The target is a bacterial CopG family transcriptional regulator.

Target sequence: MATTPFSFRIDTDTKAKLEEWAVRENRSASSLAQLAIDEYLDQKAYKRECILQALDEAKKGVFISENAMDAWVDSWGTDNELPAPDPDIFPDKSAA

Starting minibinder sequence: SAAKKARKKFFKRLKKKLKKLKKKGKKKKSEEDLEMLLEAAAEIFDEDADEAAASGESVPSEEERKELRAFFLKMAAMFLKQ

Backbone model:
């Protein structure tokens, strides 16, 4: 696996917390920092994918209604948790 | 339950902020405009969740937030587009 050096300054409090967690998890501080950076980058990439998917569906006139979202959120932590909603708003094709 | 009330309150706040975001946008929106608005909606989602968690409010779990954000954006596109 190819690696390259990368140096930066961080708050002393942040560094102390990182080193403390590294000891607890039996990892190097640099290994833990790499993991945190990778997770941050993965989360940003996922967020962008979600934005682009919503945009693509919107171009096609495809949406999820407010009511479907309300029902889904309301089901969390109940005996009958609903699956994530499917799109339920579509373009009017009769005018085409 | 308290968790159900907190989730409803969280989602209700998000919908209000989304509607405010719509009012600040242009009346006629290009594809680039809608993309920028969806990015702003995602930021509103994350900021609201972080602020609520920091104040000790019960918020959806990390996994629930990731999924909710994805589907929230598909709903938000409806409001933001027109």
């Amino acid at each position: 696996m190819a690696t390259t050096p990368f140096s930066f300054r961080i708050d002393t409090d942040t560094k102390a917390k990182l080193e403390e967690w590294a000891v607890r998890e039996n990892r190097s501080a640099s290994s833990l920092a790499q993991l945190a950076i990778d997770e941050y980058l993965d989360q940003k990439a996922y967020k962008r994918e979600c934005i682009l998917q919503a945009l693509d569906e919107a171009k096609k006139g495809v949406f999820i209604s407010e009511n479907a979202m309300d029902a889904w959120v309301d089901s969390w932590g109940t005996d009958n948790e609903l699956p994530a909603p499917d799109p339920d708003i579509f373009p009017d094709k009769s005018a085409a | 339950s308290a968790a159900k009330k907190a989730r409803k309150k969280f989602f209700k706040r998000l919908k209000k902020k989304l509607k405010k975001l719509k009012k600040k946008g242009k009346k006629k929106k290009s594809e680039e405009d809608l993309e920028m608005l969806l990015e702003a909606a995602a930021e509103i989602f994350d900021e609201d969740a972080d602020e609520a968690a920091a104040s000790g409010e019960s918020v959806p779990s990390e996994e629930e937030r990731k999924e909710l954000r994805a589907f929230f954006l598909k709903m938000a596109a409806m409001f933001l587009k027109q």

All structures and binding effects described here are predicted by computation, not measured in a laboratory.

## Candidate 1: two sites in helix 3

Is R69→F/M78→Y in the binder favourable or unfavourable for binding? Favourable, the prediction says. Binder R69 lies against target K47; phenylalanine keeps that contact and adds C50. Removing a positive charge beside a lysine plausibly helps. Binder Y78 meets target F63 and I89 as methionine does, but with an aromatic ring. Either change could be responsible, and both enter the parent sequence, the best design so far.

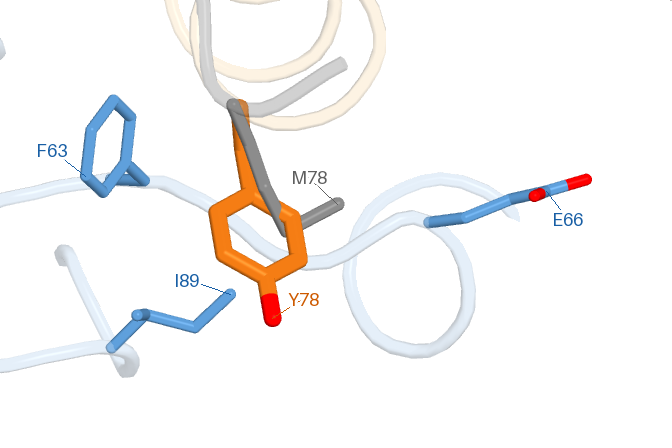
Binder M78→Y beside target F63, E66 and I89, with the old side chain gray, the new one orange and target residues blue. Throughout, dashed lines are the polar contacts of just the one model drawn; the text goes by what most predictions agree on, which may be fewer bonds.

## Candidate 2: three lysines

Does K4→Y/K15→Y/K74→I make the binder stick better? No, predicted binding is far worse. In helix 1, the tyrosines offer hydrogen bonds in place of salt bridges from binder K4 to target E81 and from K15 to target E66 and D70. In helix 3, K74 spans target Q53, A54, E57 and I64, whereas isoleucine reaches only E57. Losing so much charge pairing probably costs the design.

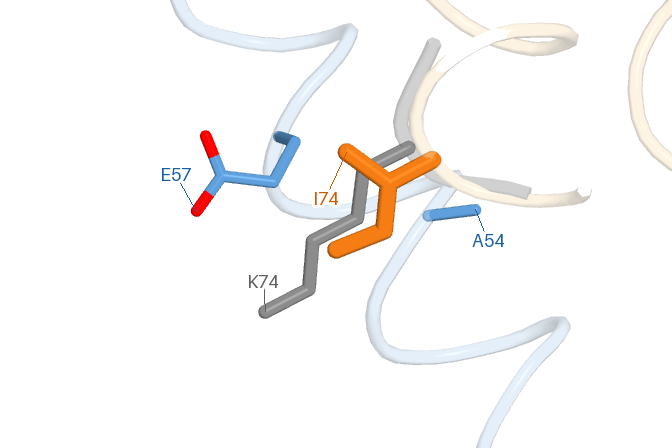
Binder K74→I near target A54 and E57, with the old binder overlaid on the new pose.

## Candidate 3: positions 4 and 75

Does K4→Q/M75→I leave binding intact? No, it is predicted to impair it. Binder Q4 hydrogen-bonds to target E81 but gives up the salt bridge and the contact with W76. Binder I75 keeps target M69 while trading E66 for I64. The missing charge or the stiffer, branched side chain could be responsible.

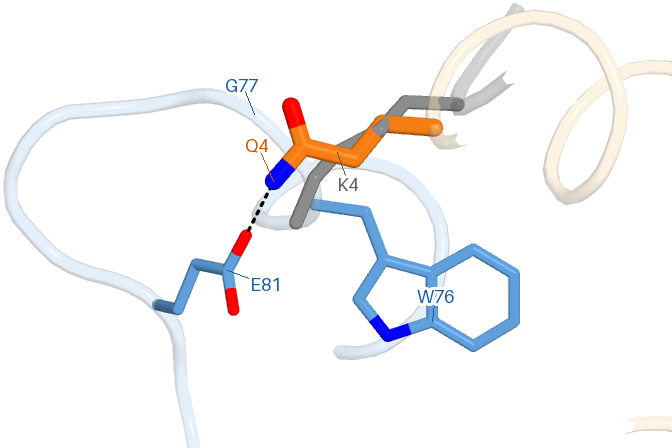
Binder K4→Q beside target W76, G77 and E81.

## Candidate 4: neighbours in helix 3

Does K74→M/M75→V improve recognition of the target? No, modelled recognition worsens greatly. Binder M74 retains target A54, E57 and I64, but loses Q53 and the E57 salt bridge. Binder V75 still touches target E66 and M69 and adds I64. Valine suits helices less well than methionine, which may matter more than those contacts suggest.

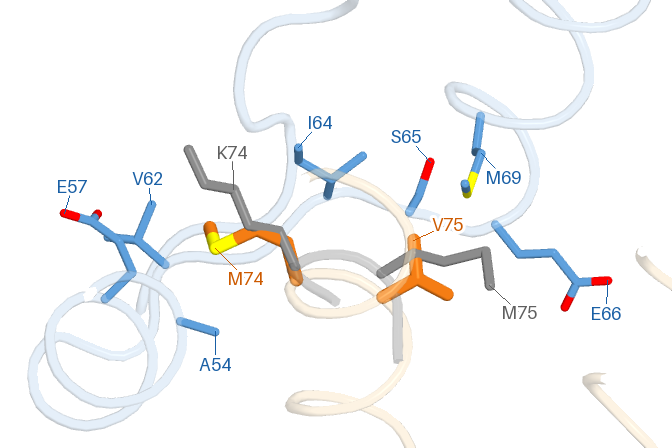
Binder K74→M/M75→V among target A54, E57, I64, E66 and M69.

## Candidate 5: positions 8, 66 and 78

Does K8→A/K66→Q/Y78→L compromise recognition? Yes, severely in the model. Binder K8 hydrogen-bonds to the backbone of target D74 and W76, which alanine's side chain cannot do. Binder L78 keeps target F63 but exchanges I89 for E57 and I64. Binder Q66 preserves the contacts with target Y46, making the other changes likelier causes.

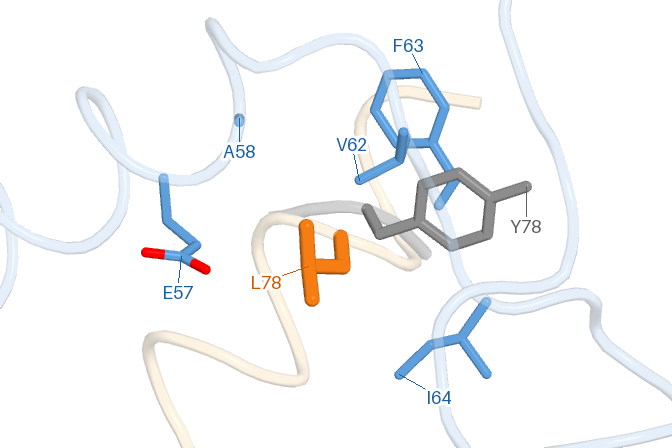
Binder Y78→L near target E57, F63 and I64, with the old binder overlaid on the new pose.

## Candidate 6: three aromatic residues

Is F69→W/F71→V/Y78→I favourable or unfavourable? It is predicted to be strongly unfavourable. Each position in binder helix 3 loses a target partner: 69 loses C50, 78 loses I89, and 71 loses A84. Valine may be too short for the pocket around position 71, lined by target I64, M69, W72, A84 and P85.

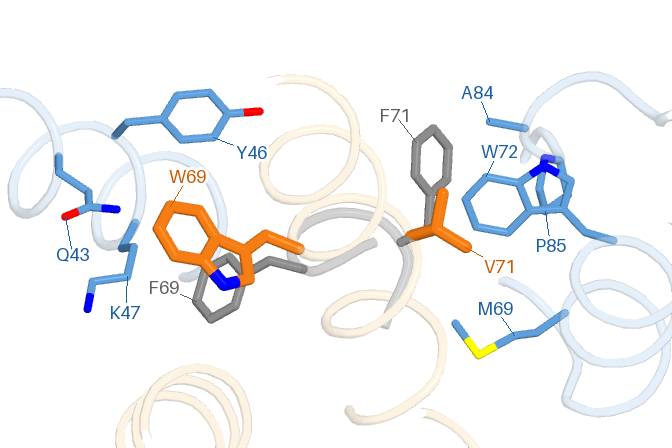
Binder F69→W/F71→V near target K47, M69, W72, A84 and P85.

## Candidate 7: polar side chains

Does E31→D/K66→R/A70→Q tighten the binder's hold? No, predicted binding stays roughly where it was. Binder D31, in helix 2, still meets target K59. Binder R66 keeps the hydrogen bond to target Y46, which comes from the binder's backbone. Binder Q70 adds a hydrogen bond to target Q53, but K8 loses its bonds to the target backbone, perhaps offsetting the gain. The parent sequence stays.

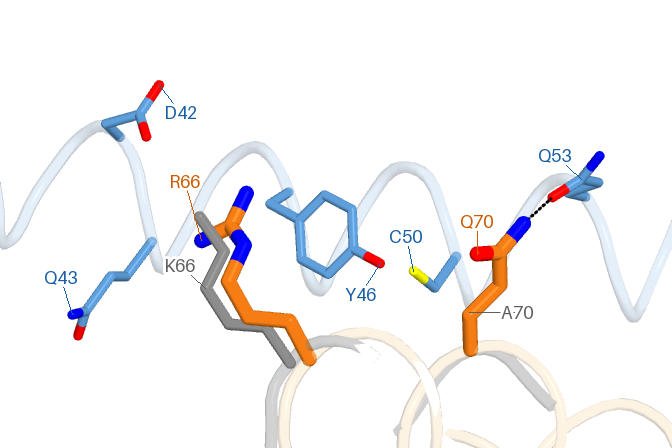
Binder K66→R/A70→Q beside target Y46, C50 and Q53.

## Candidate 8: one change per helix

Does F11→Y/L38→S/K74→M leave binding intact? Yes, it is essentially untouched in the prediction. Binder Y11 keeps target M69 and V73 and adds a hydrogen bond to D70, while S38 gives up target L55. Binder M74 loses the salt bridge but lies along target A54, E57, V62 and I64. That bridge therefore seems dispensable here, shifting suspicion in candidate 4 toward M75→V. None of these changes is kept.

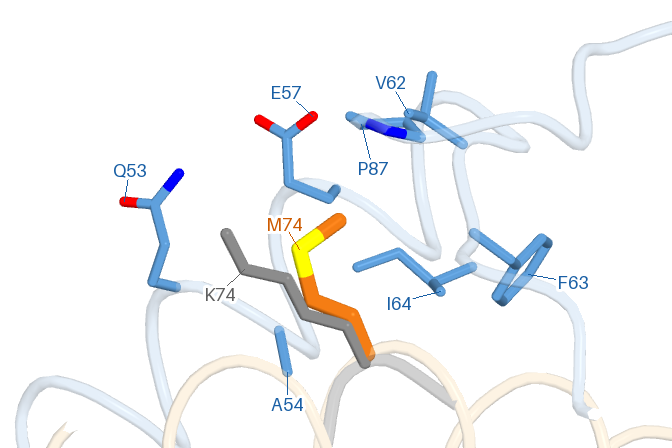
Binder K74→M among target A54, E57, V62 and I64.

## Candidate 9: positions 15 and 35

Does K15→Y/E35→S give better recognition? No, computed recognition falls sharply. Binder S35 still touches target L55. Binder Y15 again trades salt bridges with target E66 and D70 for contacts with M69, D70 and V73, and binder K4 and R7 lose target W76. Together with candidate 2, this suggests that the acidic patch prefers lysine, though neither candidate isolates the change.

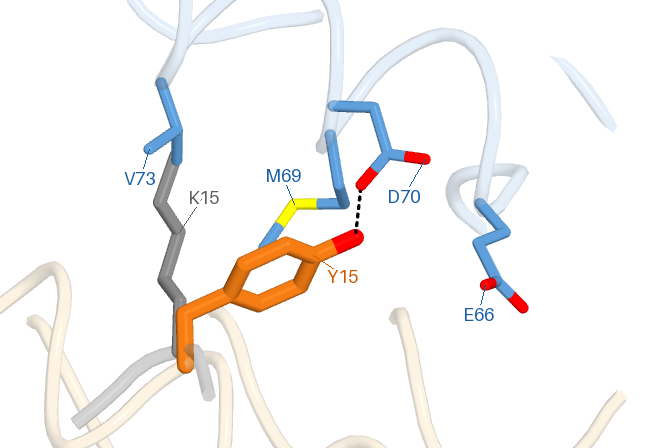
Binder K15→Y near target E66, M69, D70 and V73, with the old binder overlaid on the new pose.

## Candidate 10: positions 38, 69 and 72

Does L38→A/F69→Y/F72→I compromise recognition? Yes, the predicted loss is large, and the model finds no reliable placement for the binder. In the parent sequence, binder L38 meets target L55, F69 meets K47 and C50, and F72 only grazes M69. Without dependable new contacts, the cause remains open.

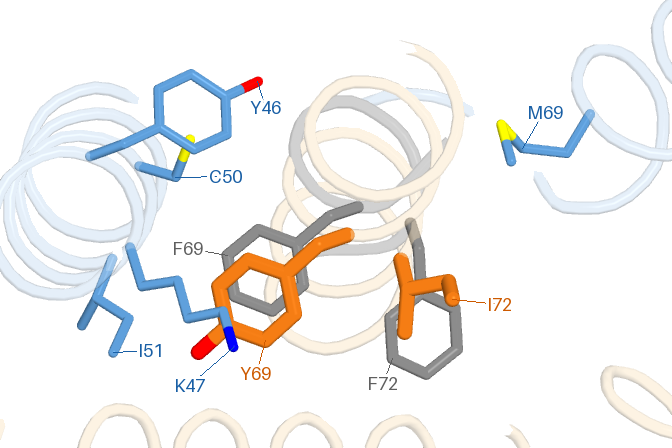
Binder F69→Y/F72→I overlaid on the earlier design's pose, near target K47, C50 and M69.

## Candidate 11: two leucines

Is F11→L/Y78→L favourable or unfavourable? Very unfavourable, according to the model, and the binder shifts on the target. Binder L11 leaves target M69 and V73 for W76, while L78 leaves target F63 and I89 and makes only glancing contacts. The larger rings may help hold the binder in place.

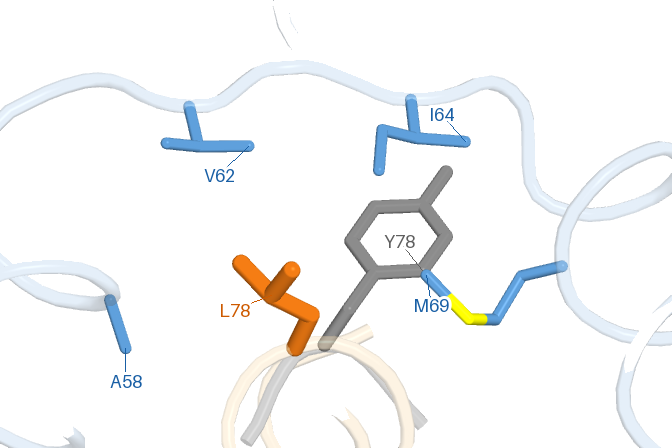
Binder Y78→L near target A58, V62, I64 and M69, with the old binder overlaid on the new pose.

## Candidate 12: positions 31 and 69

Does E31→W/F69→T strengthen binding? No, it is expected to weaken it greatly, and the binder changes position. Binder W31 adds target L55 and A58 to the existing K59 contact, but T69 loses target K47 and C50 and finds no lasting partner. Threonine is probably too short to cover that surface.

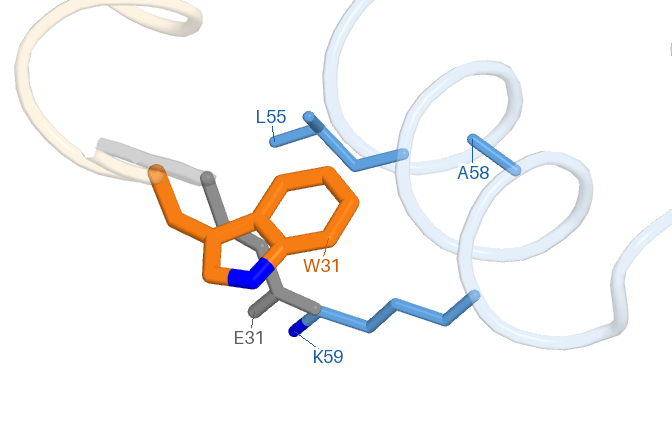
Binder E31→W beside target L55, A58 and K59, with the old binder overlaid on the new pose.

## Candidate 13: positions 7, 64 and 71

Does R7→M/E64→R/F71→M leave binding intact? Yes, and it is predicted to improve it. Binder M7 keeps target W76, and flexible M71 retains all of phenylalanine's pocket partners. Binder E64 has no stable contact, whereas arginine rests against target W76 and forms a salt bridge with E81, as binder K4 loses its own. The charge reversal is a plausible cause, but is not tested alone. All three changes join the parent sequence.

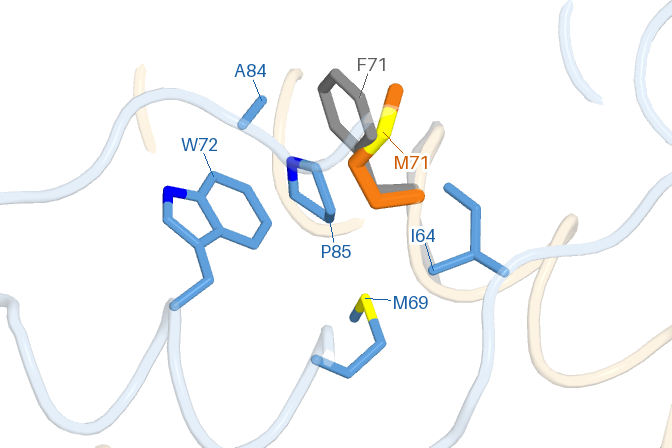
Binder F71→M among target I64, M69, W72, A84 and P85.

## Candidate 14: two larger side chains

Does A42→M/F69→W improve recognition? No, predicted recognition worsens. Binder A42, in helix 2, only brushes target I51, while methionine reaches K47. Binder W69 keeps target K47 and gains Q43 and Y46 but loses C50, as in candidate 6. The bigger ring may fit less well despite touching more.

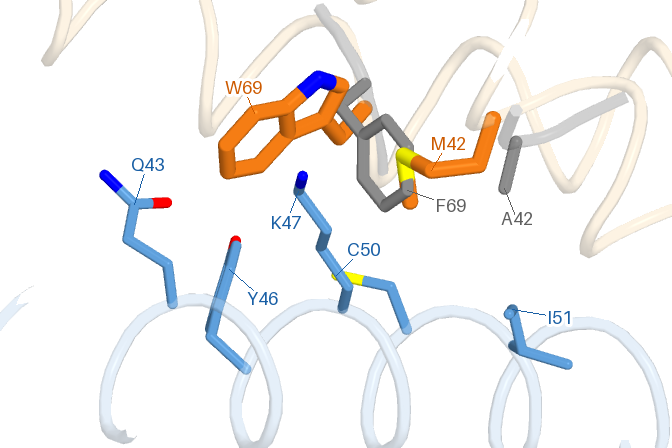
Binder A42→M/F69→W near target Q43, Y46, K47, C50 and I51.

## Candidate 15: positions 4 and 72

Does K4→N/F72→Y compromise recognition? Yes, the computed drop is steep. Binder N4 loses lysine's hydrogen bond to the backbone of target D74, and the salt bridge from binder K8 to that residue also disappears. Binder Y72 loses only a faint contact with target M69, so any harm there might arise within the binder's own fold.

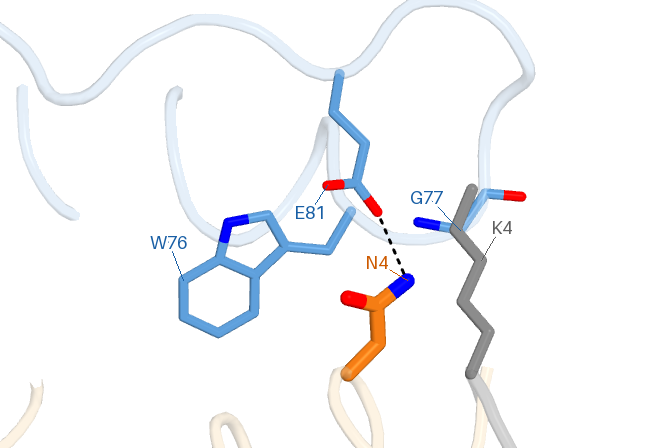
Binder K4→N near target W76, G77 and E81, with the old binder overlaid on the new pose.

## Candidate 16: exchanging leucine and methionine

Is L73→M/M75→L favourable or unfavourable? The prediction is unfavourable. Binder M73 keeps target C50 and I51, and L75 keeps target E66 and M69. Small rearrangements occur elsewhere, including binder M71 losing target I64, but the contacts do not clearly explain the result.

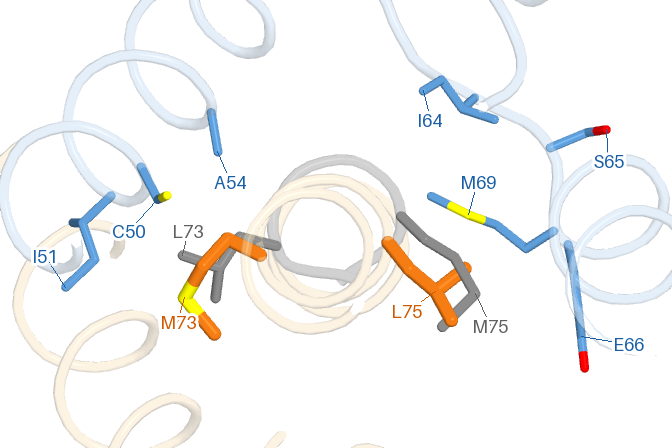
Binder L73→M/M75→L near target C50, I51, E66 and M69.

## What this target wants

The best design is candidate 13, carrying R7→M/E64→R/R69→F/F71→M/M78→Y. It is predicted to bind far better than the start, with a confidently modelled interface.

Final sequence: SAAKKAMKKFFKRLKKKLKKLKKKGKKKKSEEDLEMLLEAAAEIFDEDADEAAASGESVPSEERRKELFAMFLKMAAYFLKQ

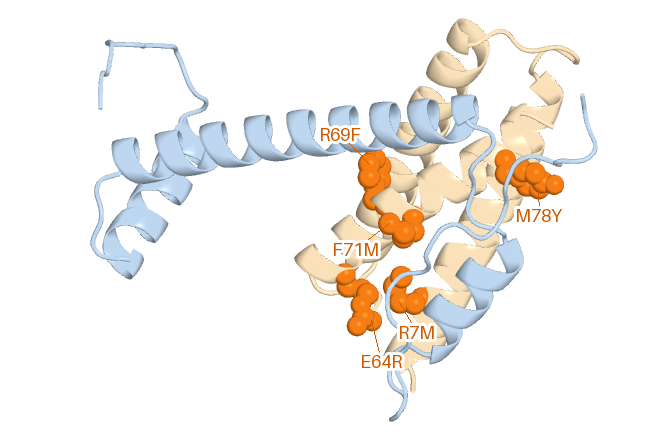
The final complex, with the target pale blue, the binder pale orange and side chains that differ from the start as orange spheres.

Because changes always come in groups, preferences at single positions are inferences. In binder helix 3, the predictions favour phenylalanine at 69 against target K47 and C50, methionine or phenylalanine at 71 in the pocket by target W72, and tyrosine at 78 against target F63 and I89. They also favour keeping binder F72, L73 and M75. Binder position 74 appears to need a long side chain, either lysine or methionine.

Around these hydrophobic contacts, the predictions favour positive binder residues facing target acids: K4 and K8 by D74, K15 by E66 and D70, and R64 by E81. Binder position 11 seems to need an aromatic ring against target M69 and V73. In helix 2, the best design keeps binder E31, E35, E39 and D46 opposite target K59, R48 and K47.

The predictions argue against removing the helix 1 lysines, replacing binder F69 with tryptophan, tyrosine or threonine, and putting shorter, branched side chains at binder positions 71, 75 or 78.